The site on the divalent cation tolerance protein of Brachymonas denitrificans posed a problem of mixed chemistry. Its helices displayed alanines, leucines and threonines among glutamines and acidic residues, so a nanobody had to cover a modest apolar surface while accommodating the polar groups around it. All structures and binding effects here are a model's predictions, plausible but unmeasured.

Target sequence: MSPVTRLPCPDAAIPDSSSAVAVITTIDDRELARTMAHAVVEQGLAACVQISAIESVYRWEGAVGEGQEWRLSCKTRRELVEPLKQAIRTLHSYTVPELHVQPLFAVDADYAQWLLDETAGTRPAGGNANATN

Starting nanobody, numbered sequentially along the chain: QVQLVESGGGLVQAGGSLRLSCAASGSIFIGNISGWYRQAPGKERELVAAIIGLSPNTYYADSVKGRFTISRDNAKNTVYLQMNSLKPEDTAVYYCAAFSLVDAEQYWGQGTQVTVSS

Computed backbone of the complex, before any changes:
Amino acid sequence: MSPVTRLPCPDAAIPDSSSAVAVITTIDDRELARTMAHAVVEQGLAACVQISAIESVYRWEGAVGEGQEWRLSCKTRRELVEPLKQAIRTLHSYTVPELHVQPLFAVDADYAQWLLDETAGTRPAGGNANATN
Amino acid sequence: QVQLVESGGGLVQAGGSLRLSCAASGSIFIGNISGWYRQAPGKERELVAAIIGLSPNTYYADSVKGRFTISRDNAKNTVYLQMNSLKPEDTAVYYCAAFSLVDAEQYWGQGTQVTVSS
């Protein structure tokens, strides 16, 4: 018998941790950041949103500027990336916001399951838009 | 494809009121995210107000708090923006927008001009 003792695998399906992602955006209005975070969590598009204060340094109109922003990290499953990005753009004040996706590597199984559970009731129609005429 | 049509814009004196309407050609607002944006000449687009979810929650930009009210009439598939105590700074093209969770799509209206004269 191998000396390696396997940990018991739960009988329940273990979520595919490769499907967990963070959708990242930034904005310069704290109240709007909070509104956006609440909206996407309430809609089931994200399991949670972390908001952090950041300083940004950027080139704008030939000069280097800086400013304070709030970064939102929206934890969700890969299948919800596109509807989540569109919800963010609906509320976003910038014409060209930072908006990108970071895959999450080696997510703890319990956290991955929680993330899946909190977003499992959301099923965007995808190609099911119904022209009612 | 659902279409959004704004109406109610126009010319008004400072201190006056207008009510904007955004009518949808299908059921899109209930339980979803919708809002009003504005863009003045030479300025970036600004979210003015949003109405979110079933309960619903609302958001207002600081520049309009206490003066503007967003509301939704689910039976009419219409979102409203009541604009009171208007100022010349409120002059802009006002756009209605919505995100439909079921369609996984964002929708925009064509815009309606609001001009507030001194």

In the starting model, binder Ile33 in CDR1 and Phe99 in CDR3 lay against the target helix carrying Ala87 and Thr90. Binder Ile52 and Tyr59 in CDR2 met the helix carrying Leu32 and Ala39. Each step was compared with the parent, the best design up to that point.

The A50G variant had far lower predicted affinity than the parent. Binder Ala50, in CDR2, had only grazed target Leu91, yet with glycine the nanobody could not be placed reliably. The methyl group may have filled a small space or steadied the backbone. Alanine stayed.

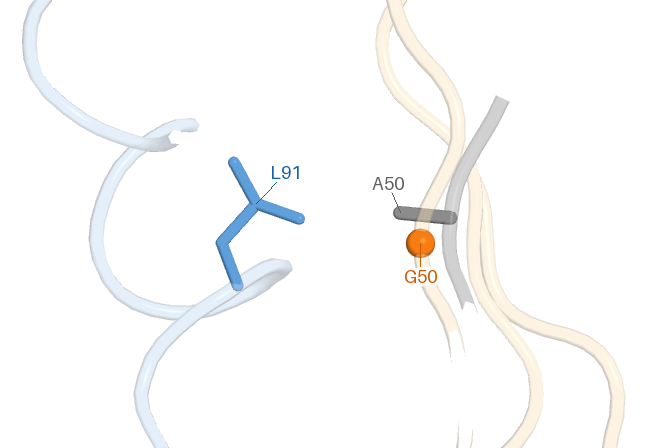
A50G beside target Leu91, with the old side chain in gray, the new in orange and target residues in blue. Dashes in these pictures mark polar contacts in a single prediction; the text goes by what most predictions agree on, which may be fewer bonds.

Following I52Q, the modelled complex was much less stable. Binder Ile52 had rested on target Ala39, and the variant had no convincing binding orientation. A polar amide was probably a poor partner for that methyl group, and the substitution was dropped.

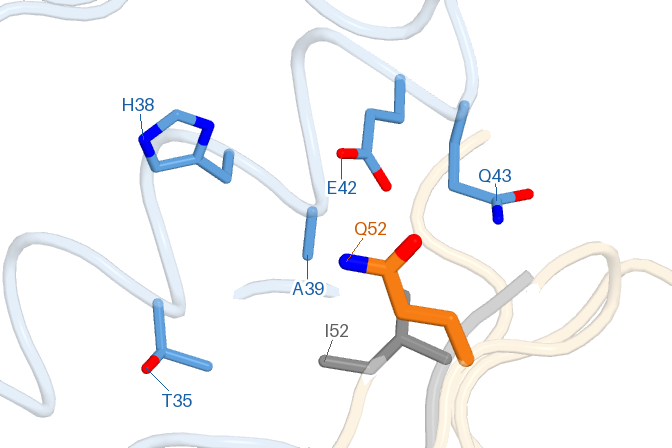
I52Q laid onto the parent's pose, with target Thr35, His38, Ala39, Glu42 and Gln43.

There was reason to expect that G53A+A98K made binding far weaker. Binder Gly53 in CDR2 had lacked a persistent contact, and Ala98 in CDR3 had just brushed target Thr90. The pair left the docking uncertain and was discarded. Backbone strain or a crowded lysine could be responsible, but this step could not separate them.

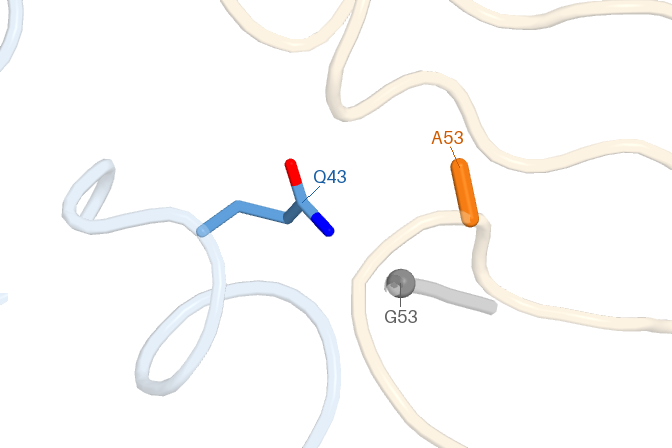
G53A laid onto the parent's pose, with target Gln43.

Next came I28G, which greatly helped predicted binding. Neither residue at this CDR1 position held a contact with the target. Nearby, binder Asn32 gained packing and a hydrogen bond with target Gln43, replacing a backbone hydrogen bond from binder Gly31. Binder Ala104 also reached target Pro124, while binder Leu47 left target Leu91. The benefit therefore looked indirect, perhaps because glycine let CDR1 settle differently. This variant became the parent.

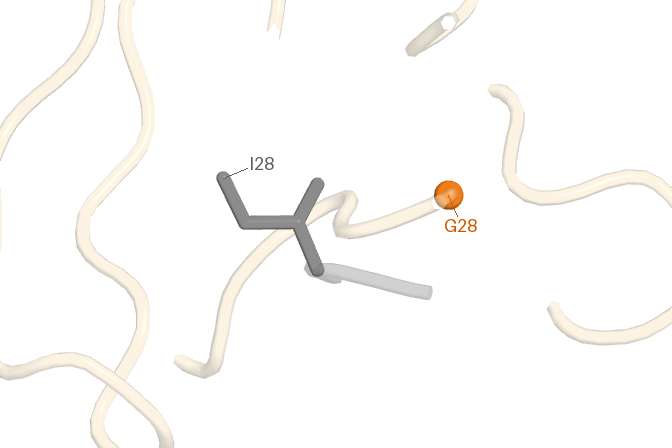
I28G, with the old binder laid onto the new pose and no target residue near enough to draw.

For N32Q, computed affinity was lower than the parent's. The longer CDR1 side chain still touched target Gln43 but lost the hydrogen bond, and binder Ala104 shifted from target Pro124 to Ala125. The extra methylene probably carried the amide out of bonding position, and Asn32 remained in the binder.

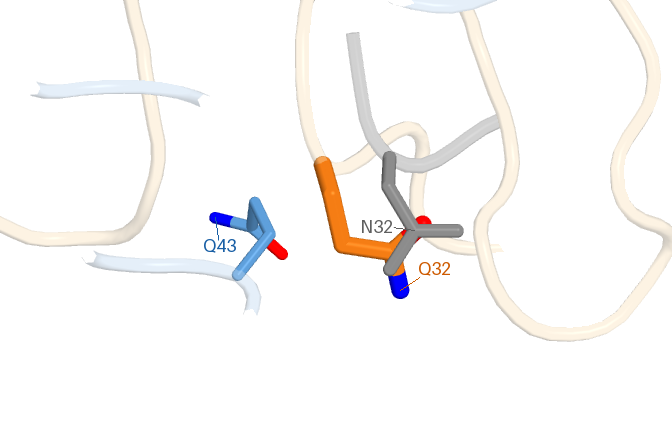
N32Q beside target Gln43.

After F99V, the complex was predicted to be far less stable. The ring of binder Phe99 had spanned target Leu45, Pro83, Gln86, Ala87 and Thr90, whereas valine gave no dependable arrangement of the two proteins. A short, branched side chain presumably could not cover so broad a patch. Phenylalanine was retained.

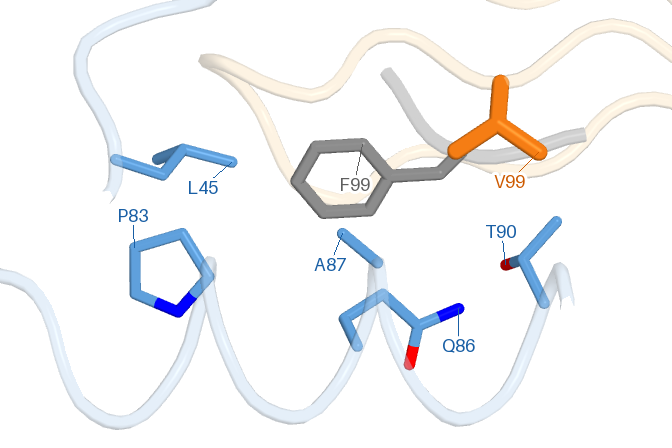
F99V with target Leu45, Pro83, Gln86, Ala87 and Thr90.

N57R was expected to make binding stronger. Binder Asn57 in CDR2 had hydrogen-bonded to target Glu42. Arginine made a salt bridge there, lay along target Thr35 and His38, and hydrogen-bonded to that histidine. Its reach and positive charge apparently suited this stretch of helix. Elsewhere, binder Leu47 regained target Leu91, and binder Asn32 lost its packing against target Gln43. N57R joined I28G in the parent.

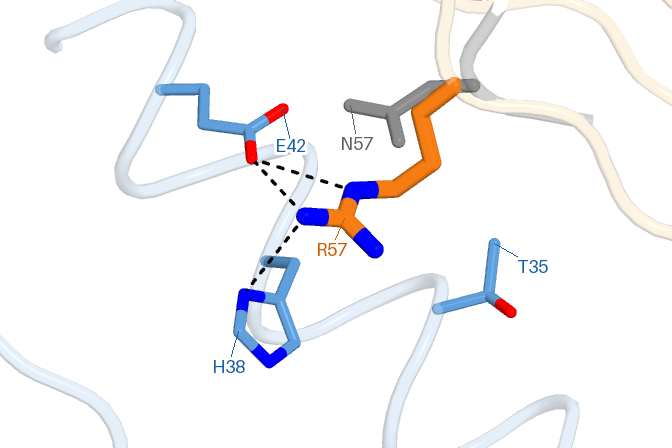
N57R with target Thr35, His38 and Glu42.

Then came Q106P, which left predicted binding about the same. Binder Gln106 in CDR3 had contacted target Gln86 and Thr90, hydrogen-bonding to the latter, while proline kept only Gln86. Among other shifts, binder Ile33 traded target Ala87 for Ala39 and Gln43, binder Asn32 lost its hydrogen bond, and binder Arg57 approached the like-charged target Arg34. The contacts did not explain why this cost so little. The parent stood.

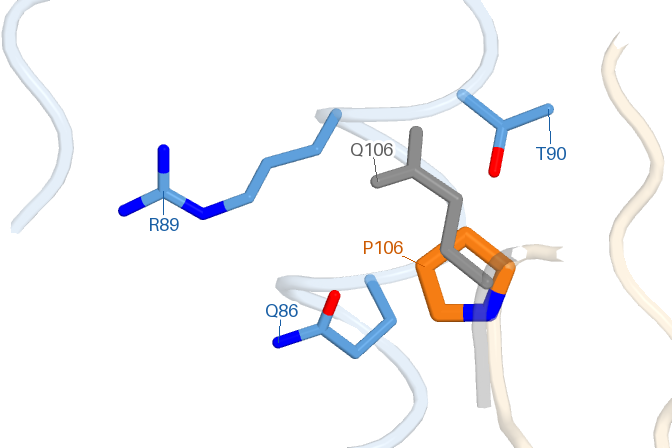
Q106P with target Gln86, Arg89 and Thr90.

The L54S variant had a predicted affinity similar to the parent's. Neither leucine nor serine at this CDR2 position engaged the target consistently, which probably explained the indifference to size and polarity. It was not adopted at this step.

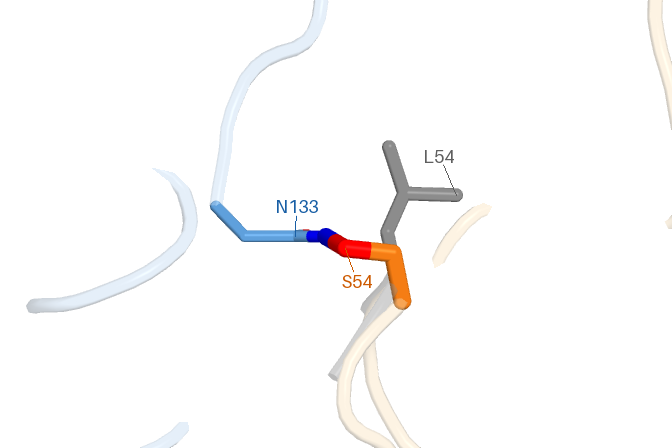
L54S with target Asn133.

Following I33M, the computed complex was much less stable. Binder Ile33 had sat against target Ala87, Thr90 and Leu91. Methionine gave up Thr90 and extended to target Ala39 and Gln43. Wider reach was apparently no substitute for the compact, branched shape of isoleucine, which stayed.

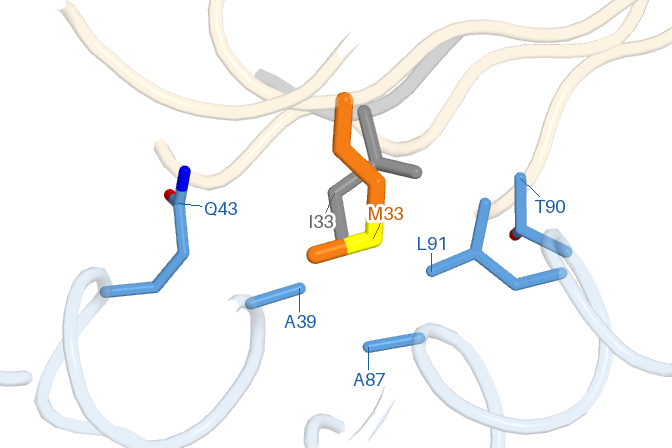
I33M with target Ala39, Gln43, Ala87, Thr90 and Leu91.

The expectation for Q106L was neither stronger nor weaker binding. Leucine lost the hydrogen bond to target Thr90 but still lay against Gln86 and Thr90, and added target Arg89. That bond seemed dispensable, as it had with proline. The parent was unchanged.

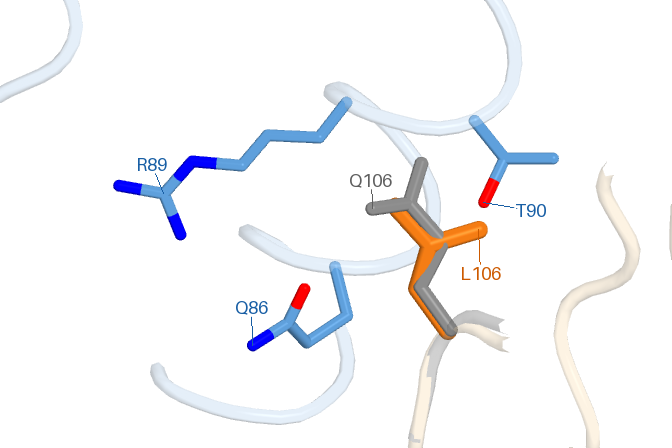
Q106L with target Gln86, Arg89 and Thr90.

Q106A, at the same position, made little difference to modelled binding. Alanine touched only target Gln86, and binder Glu44 came near the like-charged target Glu61. With proline, leucine and alanine all tolerated, the glutamine side chain probably contributed little, although it remained in the parent.

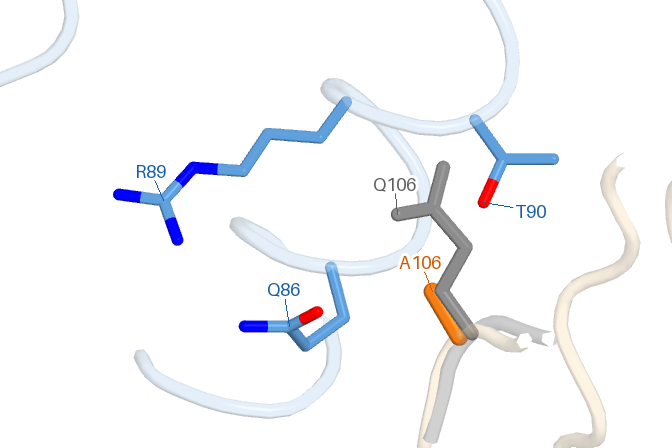
Q106A with target Gln86, Arg89 and Thr90.

For I52N, predicted affinity was far below the parent's. Binder Ile52 by now rested against target Ala39, Gln43 and Leu91, and with asparagine no trustworthy pose emerged. Two amides of different length had thus fared alike, which suggested that this spot needed apolar bulk. Isoleucine was kept.

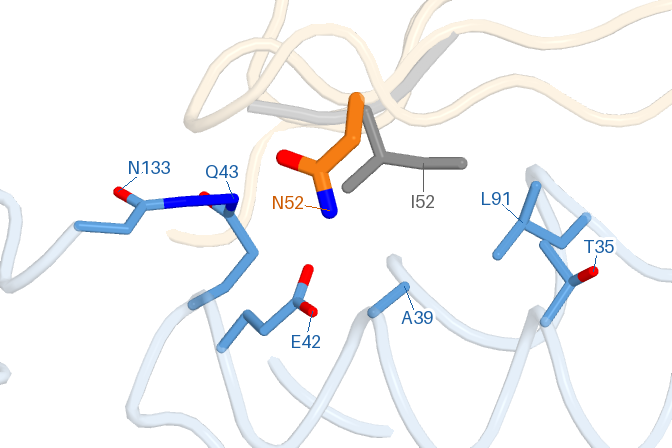
I52N laid onto the parent's pose, with target Thr35, Ala39, Glu42, Gln43, Leu91 and Asn133.

After D103E, the modelled complex was about as stable as before. Binder Asp103 in CDR3 had skimmed target Ala125, and glutamate found no lasting partner. Binder Leu101 gained target Thr122 as binder Ala104 lost target Pro83. Lengthening a peripheral acid apparently mattered little, and the substitution was not kept.

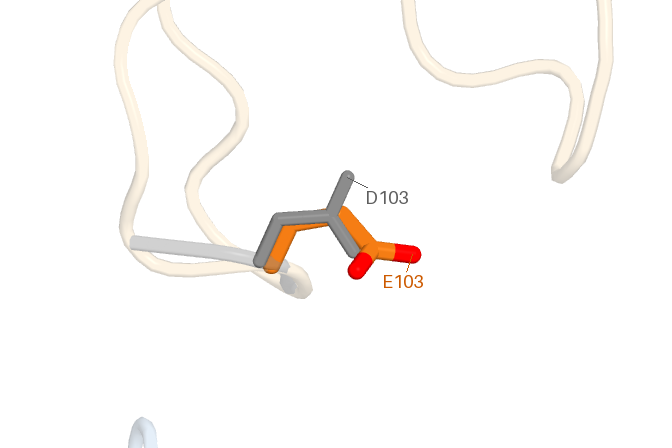
D103E, with no target residue near enough to draw.

A98L was expected to make binding weaker. Like alanine, leucine at this CDR3 position only brushed target Thr90, so its bulk bought no new packing. Binder Asn32 lost its hydrogen bond to target Gln43, and the backbone bond from binder Gly31 returned. The larger side chain may have nudged CDR1, and crowding would also fit the earlier variant with lysine here. Alanine stayed.

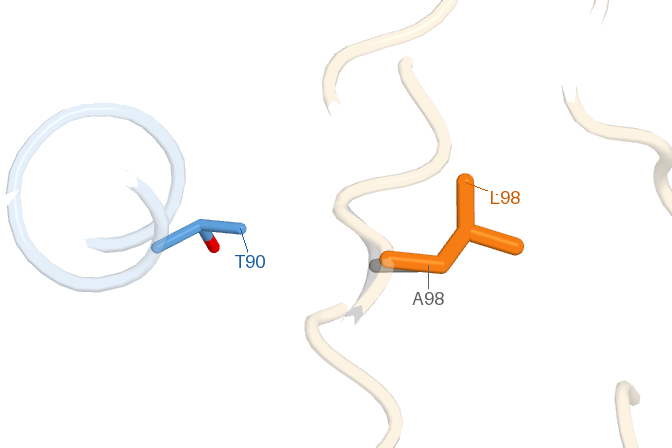
A98L beside target Thr90.

Next came L54S+A104G, which helped predicted binding. Binder position 54 again held no lasting contact with either side chain. Binder Ala104 in CDR3 had lain against target Pro83 and Ala125, whereas glycine only grazed those two and target Gln86. Since L54S alone had been neutral on the same parent, the gain probably came from A104G, by itself or in concert with the serine. The lighter contacts did not explain it, though glycine may have let the loop relax. Both substitutions were kept.

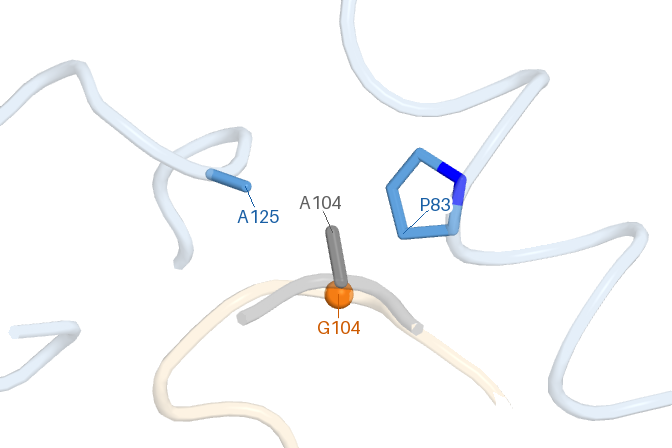
A104G with target Pro83 and Ala125.

The best design overall carried I28G+L54S+N57R+A104G. Its interface was modelled with confidence, and it was predicted to bind far better than the starting nanobody.

Final sequence: QVQLVESGGGLVQAGGSLRLSCAASGSGFIGNISGWYRQAPGKERELVAAIIGSSPRTYYADSVKGRFTISRDNAKNTVYLQMNSLKPEDTAVYYCAAFSLVDGEQYWGQGTQVTVSS

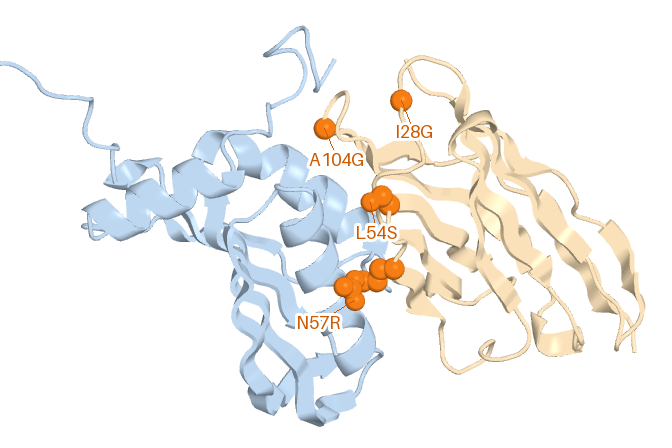
The whole final complex, with the target in pale blue, the binder in pale orange and the side chains that differ from the start as orange spheres.

The predictions favored a closely fitted apolar core on the binder. It had a broad aromatic ring at position 99 over target Leu45, Pro83 and Ala87, a branched isoleucine at 33 against target Ala87, Thr90 and Leu91, and a hydrophobic side chain at 52 on target Ala39 and Leu91. Alanine was preferred at binder positions 50 and 98. Around that core, they favored a short amide at 32 for target Gln43 and a long, positive side chain at 57 for target His38 and Glu42. Binder Tyr37, Leu47, Tyr59, Lys65 and Leu101 also lined the interface but were never varied.

Glycine was favored at binder position 28 and probably at 104, perhaps for loop freedom, while positions 54, 103 and 106 tolerated what was tried. On these predictions, the changes to avoid were shrinking 50 or 99, placing an amide at 52, lengthening 32 or 33, and adding bulk at 98.